The site on this target, a DUF501 domain-containing protein from Jonquetella, poses a mixed chemical problem. Its strands, loops and helices are rich in glycine, which offers backbone but no side chain, and these glycines lie among aromatic, aliphatic and a few polar residues. A binder has to satisfy the polar groups it covers while also fitting against the nonpolar ones.

Target sequence: MRGPFLGGRSVGSACRRIVEGQMASRRFNERALIGVGSYCSWGYPQVIVCRPLVGARPFPTSFWLTCPWLVKQCGCLESAGGVGQLEAFLADRGAQWRDYQRRYAAFRLSLLLPHQEAFLRRFCRPLWISIAKRGVGGLRTTELPSVKCLHLQVGAWLGMGEHPAQSWLSDSIGPIDCPDRACSRFEENVF

Starting design, a nanobody of 118 residues: QVQLVETGGGLVQAGGSLRLSCATSGFIDNINTSGWYRQAPGKERELVASIAKVGSTTYADSVKGRFTISRDNAKNTISLEMNSLKPDDTAVYYCNIITAYFEPTLNWGQGTQVTVSS

Modelled complex:
Amino acid sequence: MRGPFLGGRSVGSACRRIVEGQMASRRFNERALIGVGSYCSWGYPQVIVCRPLVGARPFPTSFWLTCPWLVKQCGCLESAGGVGQLEAFLADRGAQWRDYQRRYAAFRLSLLLPHQEAFLRRFCRPLWISIAKRGVGGLRTTELPSVKCLHLQVGAWLGMGEHPAQSWLSDSIGPIDCPDRACSRFEENVF
Amino acid sequence: QVQLVETGGGLVQAGGSLRLSCATSGFIDNINTSGWYRQAPGKERELVASIAKVGSTTYADSVKGRFTISRDNAKNTISLEMNSLKPDDTAVYYCNIITAYFEPTLNWGQGTQVTVSS
């Protein structure tokens, strides 16, 4: 039985097909997909787990939001000023925010195999720093609260199972499952 | 493989209450999503209620306001409190747990019969 941090991780073909459909309108390197961080109530991927490295390139977003309905809800909230509201909510939670960034970076680092880590530390120091020392959205773990987009924060929240702003996220997003099982459209071939 | 055990089913009169419980046969890492489903004779299995890792809940329209799902992470149990039961709620109820980030497992219990008499 494989644990979440053992080598040889893979995602089955059915899961990949769903994620490919969910991500069809966005740039996404499918080779980054190694797991599912959250499933919706319908049983479809909601947040995926991504490799820290795809080839020689860093992929700093460990939890990527893929549910099309949640992506839309995040976009609507951003258009209503949600990024600034979240930053305001976090303004007096700097210590919790910094600790969360460190925990996110630690999770991303745990996805490396030991020989990948050794290679990065020895031969690719800037890349190692990016993977080991940066949190959600690439922010340094010592920086003051800054939010690039709500998609990243919701992805981290659902993937990690917690967030320093989880009460605000829960209240602002509301339901986290679509009402209509929309991802079923990615299960079937079109005739 | 994780084994799930549903308990709490039975015969109850309309308007009554039951509390279903689902326990695991061992420790489960990384419970992601948990839920209750039901299947009436001649019908397809349908979602009744689910609870996400972050605690968000979802209910079928037919049970909203009458049923409550909850999870006790320390005991690895999922419960369904069913109130104001109707004959249409008669079914076998199954719990379901999706686990693990990297090799997700969809596990079903054996089911527990709920029968609501008029």
């Amino acid at each position: 039985m494989r644990g979440p941090f053992l080598g040889g991780r893979s995602v089955g073909s059915a899961c990949r097909r769903i994620v490919e459909g969910q991500m069809a309108s966005r740039r996404f390197n499918e080779r980054a997909l190694i797991g599912v961080g959250s499933y919706c109530s319908w049983g479809y991927p909601q947040v995926i787990v991504c490799r820290p490295l795809v080839g020689a390139r860093p992929f700093p977003t460990s939890f990527w939001l893929t549910c099309p309905w949640l992506v839309k809800q995040c976009g609507c909230l951003e258009s209503a000023g949600g990024v600034g509201q979240l930053e305001a909510f976090l303004a007096d939670r700097g210590a919790q925010w910094r600790d969360y960034q460190r925990r996110y970076a630690a999770f991303r680092l745990s996805l490396l195999l030991p020989h990948q880590e050794a290679f990065l530390r020895r031969f690719c120091r800037p890349l190692w720093i990016s993977i080991a020392k940066r949190g959600v959205g690439g922010l340094r773990t010592t920086e003051l609260p800054s939010v690039k987009c709500l998609h990243l924060q919701v992805g981290a929240w659902l993937g990690m199972g917690e967030h320093p702003a989880q009460s605000w996220l829960s209240d602002s997003i509301g339901p986290i499952d679509c009402p209509d099982r929309a991802c079923s459209r990615f299960e079937e071939n079109v005739f | 493989q994780v084994q799930l055990v549903e308990t709490g089913g039975g015969l109850v009169q309309a308007g009554g209450s039951l509390r279903l419980s689902c326990a695991t046969s061992g420790f489960i890492d990384n419970i992601n999503t948990s839920g209750w489903y039901r299947q009436a004779p001649g019908k397809e299995r349908e979602l009744v209620a689910s609870i996400a890792k972050v605690g968000s809940t979802t209910y079928a329209d037919s049970v909203k306001g009458r049923f409550t799902i909850s999870r006790d992470n320390a005991k690895n149990t999922i419960s369904l409190e069913m109130n104001s039961l109707k004959p249409d709620d008669t079914a076998v109820y199954y719990c379901n747990i999706i686990t693990a980030y990297f090799e997700p497992t969809l596990n079903w219990g054996q089911g527990t019969q709920v029968t609501v008499s008029s």

Numbering runs sequentially along each chain and follows no antibody scheme. All structures and outcomes here come from computation, and no affinity has been measured. Each candidate makes one substitution in the template, meaning the best design so far, and is compared with it.

## Candidate 1: V54K

V54K is predicted to bind far worse. In the template, Val54 of the binder's CDR2 rests against the target's Trp157, Leu158 and Gly161, at the end of a helix. With lysine there, no reliable binding pose emerges. A long, charged side chain is probably a poor match for a nonpolar patch that a compact valine covers.

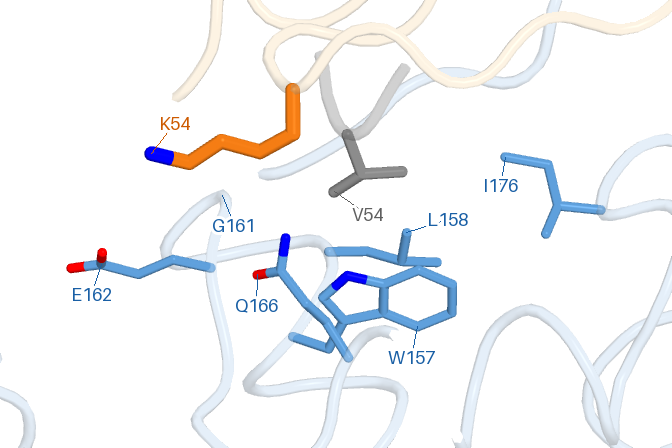
V54K near the target's Trp157, Leu158 and Gly161, with the old side chain in gray, the new one in orange and target residues in blue. In every panel, a dashed line is a polar contact in that particular model; some don't hold up in repeat predictions, and the text doesn't count them.

## Candidate 2: T33D

T33D is predicted to impair binding severely. The binder's Thr33, in CDR1, hydrogen-bonds to the backbone of the target's Tyr39, while the aspartate variant cannot be placed with confidence. A threonine hydroxyl can donate or accept a hydrogen bond, but a carboxylate only accepts, and it may be costly to bury here.

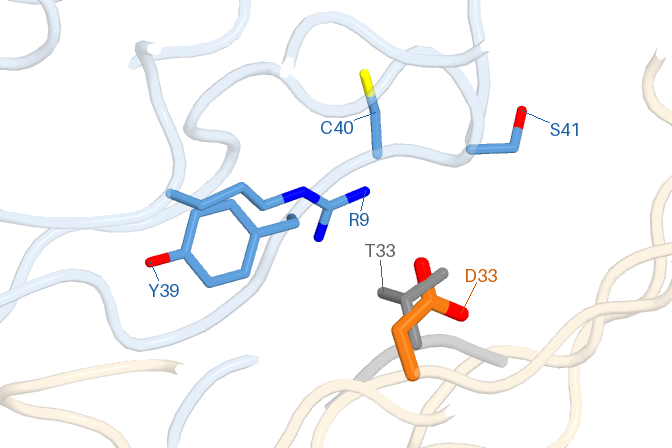
T33D beside the target's Tyr39, Cys40 and Ser41.

## Candidate 3: V54Y

With V54Y, the nanobody is predicted to bind much worse. Valine's fit against the target's Trp157, Leu158 and Gly161 gives way to an uncertain pose. Tyrosine is uncharged and largely nonpolar, so charge cannot be the only hazard at this position. Like lysine, it may simply be too large.

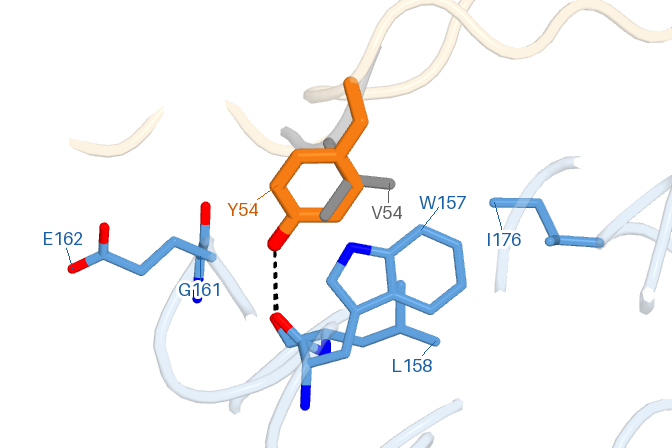
V54Y among the target's Trp157, Leu158, Gly161 and Ile176.

## Candidate 4: A100F

A100F is predicted to be highly damaging. Ala100, in the binder's CDR3, has no consistent contact with the target, and phenylalanine leaves the complex without a dependable model. Lost contacts cannot explain this result. The ring might crowd the interface or reshape the loop.

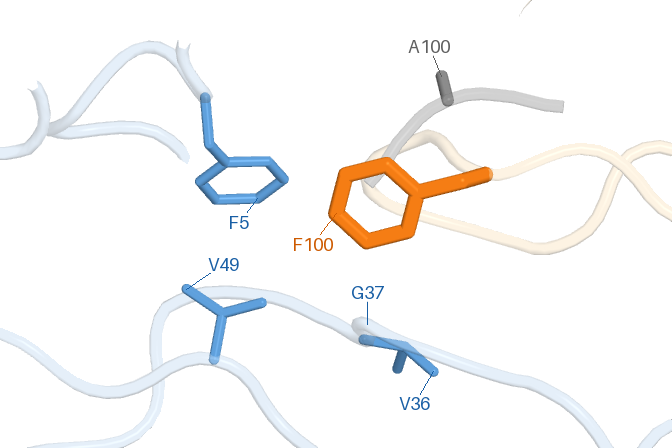
A100F with the target's Phe5, Val36, Gly37 and Val49.

## Candidate 5: Y101T

Y101T is predicted to bind worse. The binder's Tyr101, in CDR3, lies against the target's Pro4 and makes a backbone-to-backbone hydrogen bond with its Val36. The threonine variant has no well-defined pose. Since threonine has the same backbone groups, the loss more likely reflects the missing ring or a change in loop shape.

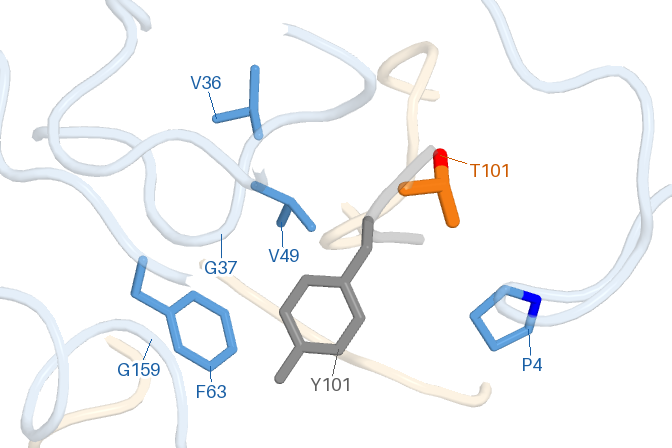
Y101T laid onto the earlier design's pose, near the target's Pro4, Val36 and Phe63.

## Candidate 6: V54A

V54A is predicted to impair binding, though less than lysine or tyrosine at this position. Again the pose becomes uncertain. Alanine probably leaves too little side chain to cover the target's Trp157, Leu158 and Gly161. Together, these variants suggest a narrow size preference, with excess bulk costing more than a gap.

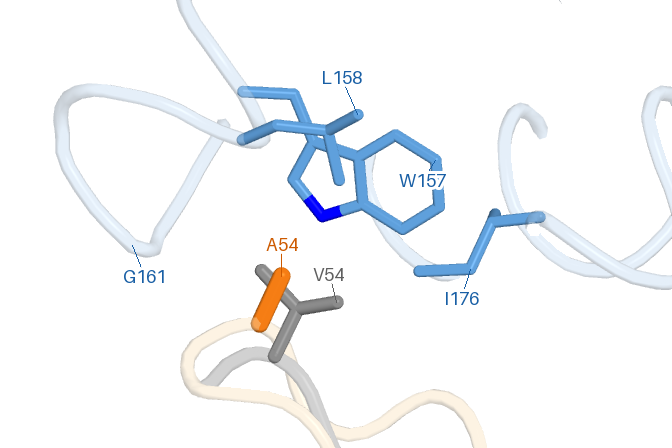
V54A facing the target's Trp157, Leu158 and Gly161.

## Candidate 7: Y101I

The Y101I substitution is predicted to be damaging. No trustworthy pose replaces the one in which the binder's Tyr101 meets the target's Pro4 and Val36, so hydrophobicity alone appears insufficient. Isoleucine and threonine both lack a ring and both branch close to the backbone, and either feature could be responsible.

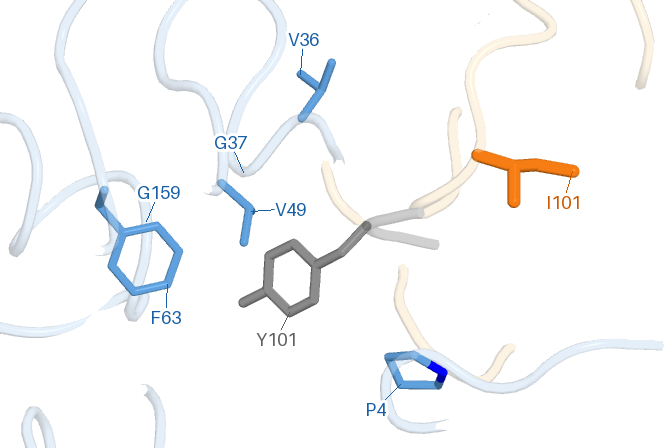
Y101I laid onto the earlier design's pose, with the target's Pro4, Val36 and Phe63.

## Candidate 8: F102D

F102D is predicted to be tolerated, with binding about unchanged. The binder's Phe102, in CDR3, leans on the target's Pro4 and Arg9. Aspartate instead forms a salt bridge with Arg9 and a backbone hydrogen bond to the target's Tyr39. Elsewhere, the binder's Ser50 gains a hydrogen bond to the target's Ser41 and its Thr58 meets the target's Pro175, but its Tyr101 loses the backbone bond to Val36. Gains and losses seem to cancel, and the template keeps phenylalanine.

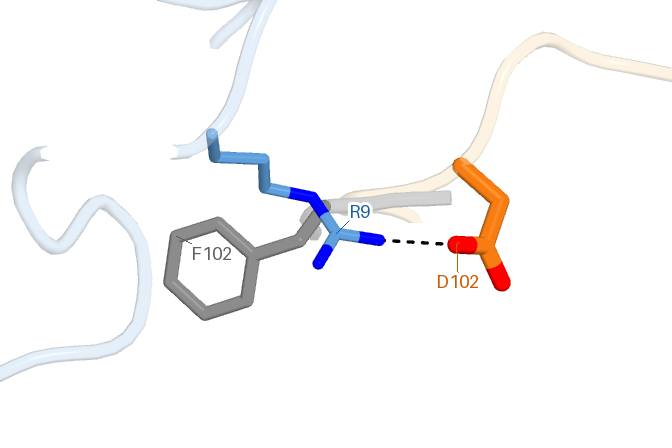
F102D beside the target's Arg9, with the old binder laid onto the new pose.

## Candidate 9: S50D

S50D is predicted to bind far worse. Ser50, in the binder's CDR2, only grazes the target's Ser41, yet aspartate here yields no convincing pose. So slight a contact does not account for the loss. There may be too little room or water for a carboxylate, and the target's nearby Asp177 could repel it.

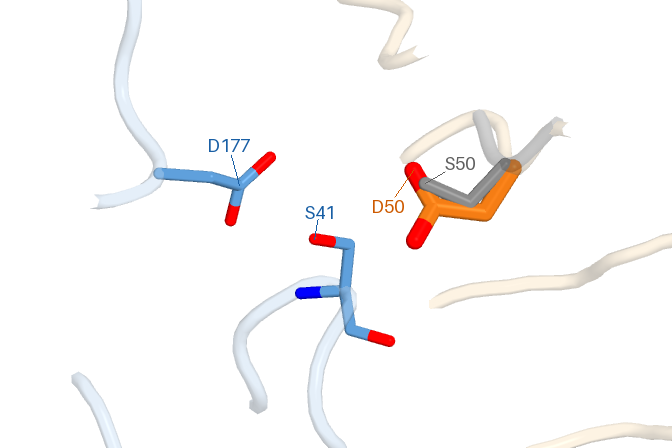
S50D laid onto the earlier design's pose, near the target's Ser41 and Asp177.

## Candidate 10: F102R

F102R is predicted to impair binding. Where phenylalanine touches the target's Pro4 and Arg9, arginine finds no lasting partner, although the binder's Asn32 picks up a hydrogen bond to the target's Ser38. Repulsion from Arg9 is a plausible cause, and it fits the tolerance for aspartate at the same position.

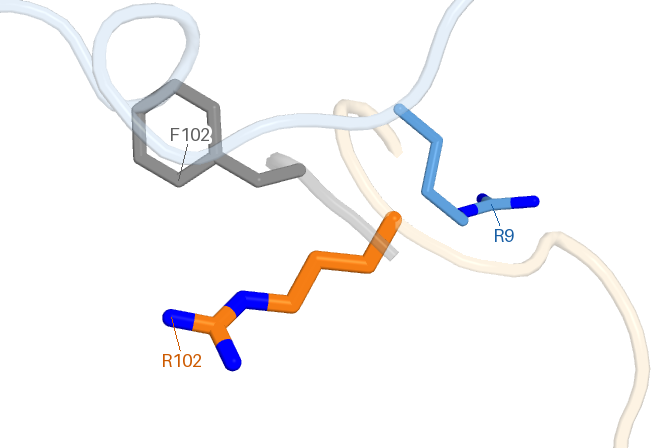
F102R and the target's Arg9, with the old binder laid onto the new pose.

## Candidate 11: N32L

N32L is predicted to be severely damaging. The binder's Asn32, in CDR1, sits against the target's Ser38 and Tyr39 and hydrogen-bonds to the Tyr39 backbone. With leucine, the docking is unresolved. Leucine is similar in size but has no polar side-chain atoms, so it would probably cover that backbone without satisfying it.

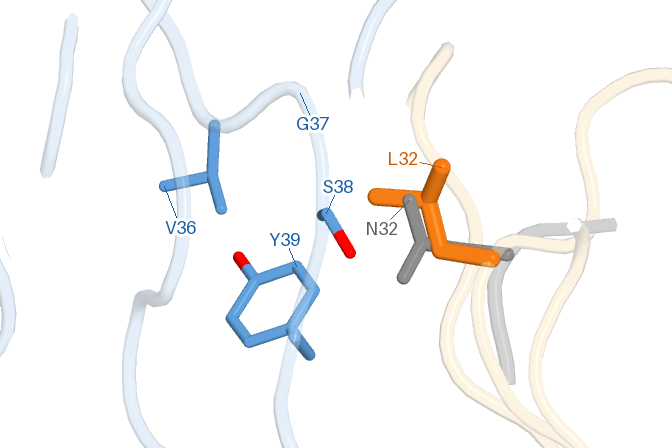
N32L laid onto the earlier design's pose, along the target's Val36 to Tyr39.

## Candidate 12: N32D

N32D is predicted to improve binding. Like asparagine, the binder's Asp32 touches the target's Ser38 and hydrogen-bonds to its Tyr39 backbone, though it no longer nestles against Tyr39. The pose shifts, bringing the binder's Tyr101 onto the target's Phe63 and taking its Phe102 off the target's Pro4. Given the leucine result, this position seems to need a hydrogen-bonding group. The gain could come from the carboxylate being a stronger acceptor, or from the new pose. This candidate becomes the template.

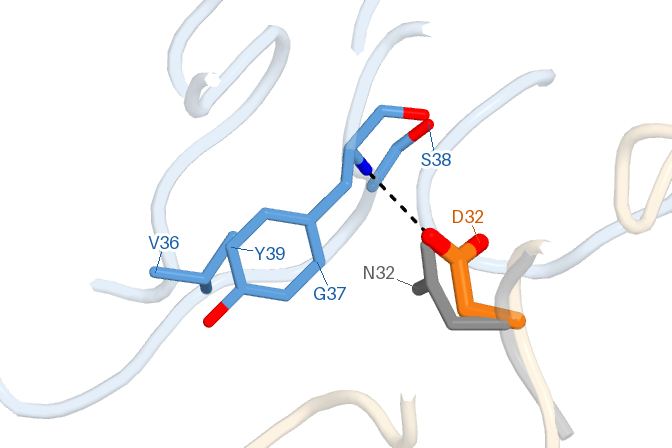
N32D beside the target's Gly37, Ser38 and Tyr39.

## Candidate 13: S56Q

With S56Q, the nanobody is predicted to bind better. Ser56, in the binder's CDR2, touches only the target's Ile176. Glutamine keeps that contact, extends it to Pro175 and hydrogen-bonds to the backbone of Gly174 and Ile176. Its extra length probably lets the amide reach loop backbone that serine cannot. S56Q joins N32D in the template.

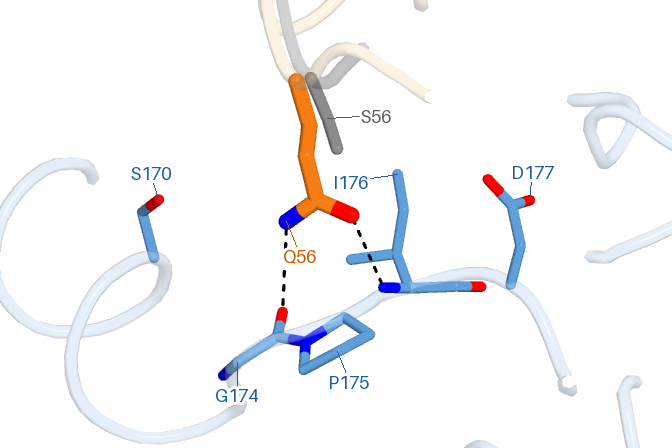
S56Q against the target's Gly174, Pro175 and Ile176.

## Candidate 14: E103D

E103D is predicted to leave binding essentially unchanged. Glu103, in the binder's CDR3, just brushes the target's Leu6, and the shorter aspartate has no regular contact. The binder's framework residue Tyr37 gains a hydrogen bond to the backbone of the target's Ser41, without evident benefit. Position 103 appears peripheral, and the template retains glutamate.

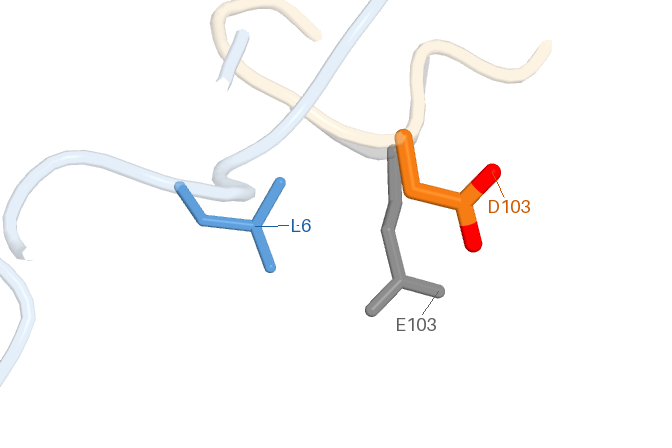
E103D near the target's Leu6.

## Candidate 15: I98R

I98R is predicted to be advantageous. The binder's Ile98, in CDR3, rests on the target's Tyr39, and arginine keeps that contact while reaching on to Gly43. The pose shifts as well. The binder's Thr33 settles against Tyr39, its Ser50 presses on the target's Ser41 and its Tyr37 hydrogen-bonds to the Ser41 backbone, while its Phe102 leaves the target's Val49.

Arginine forms no salt bridge here, so the likelier benefit is a long side chain that lies along an aromatic residue and helps seat the neighboring loop. The Tyr37 bond also appears with E103D and is unlikely to explain the gain alone. I98R is carried into the template.

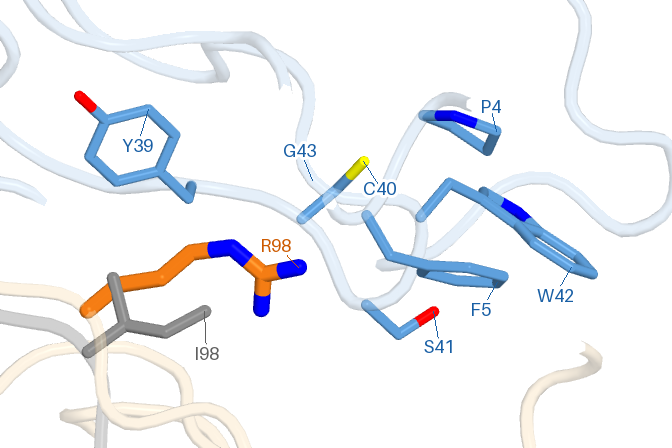
I98R alongside the target's Tyr39 to Gly43.

## Candidate 16: K53T

K53T is predicted to bind far worse. In the template, Lys53 of the binder's CDR2 hydrogen-bonds to the backbone of the target's Gly37, Leu158 and Gly159 and lies against its Gly161. The threonine variant has no credible pose. Lysine's ammonium group suits the carbonyls exposed at the end of a helix, and threonine is probably too short to bridge that helix and the adjacent strand.

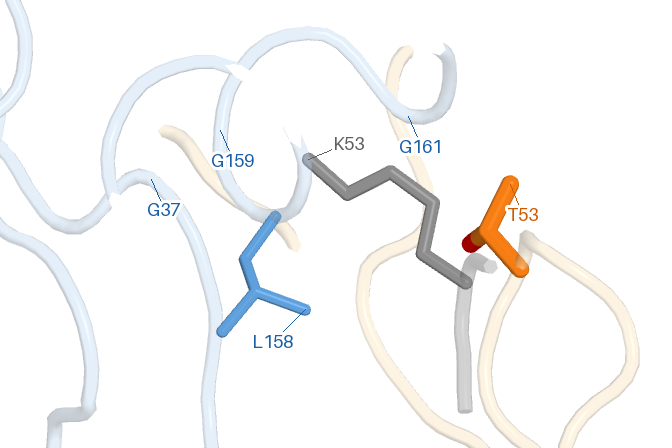
K53T laid onto the earlier design's pose, with the target's Gly37, Leu158, Gly159 and Gly161.

## The final design and what the target favors

The best design combines N32D, S56Q and I98R. It is predicted to bind far better than the starting nanobody, and its interface is modelled with confidence.

Final sequence: QVQLVETGGGLVQAGGSLRLSCATSGFIDNIDTSGWYRQAPGKERELVASIAKVGQTTYADSVKGRFTISRDNAKNTISLEMNSLKPDDTAVYYCNIRTAYFEPTLNWGQGTQVTVSS

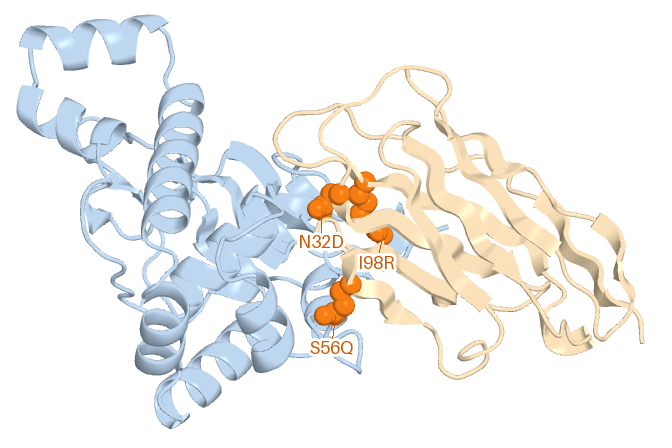
The whole final complex, with the target in pale blue, the binder in pale orange and the side chains that differ from the start as orange spheres.

The predictions favor a binder that hydrogen-bonds to this target's exposed backbone. Short polar side chains, the binder's Asp32 and Thr33, serve the strand at the target's Tyr39. Longer ones reach further: Lys53 links that strand to the helix end at the target's Leu158 and Gly159, and Gln56 engages its loop from Gly174 to Ile176.

For close packing, the predictions favor a medium-sized nonpolar residue, valine, at binder position 54, against the target's Trp157 and Leu158. They favor a long arginine at 98, over the target's Tyr39 and Gly43, and tyrosine at 101, which in the final model meets the target's Gly37, Phe63 and Phe107 and bonds to the backbone of its Val36 and Gly159. The binder's Phe102 ends up against the target's Ile34 and Leu111, so its tolerance for aspartate in the starting design may not carry over.

The changes to avoid in the binder, according to the predictions, are a larger or smaller residue at 54, a short one at 53, a nonpolar one at 32, loss of the ring at 101, bulk at 100 and positive charge at 102. Negative charge depends on its exact location: aspartate is favored at 32 but strongly disfavored at 33 and 50.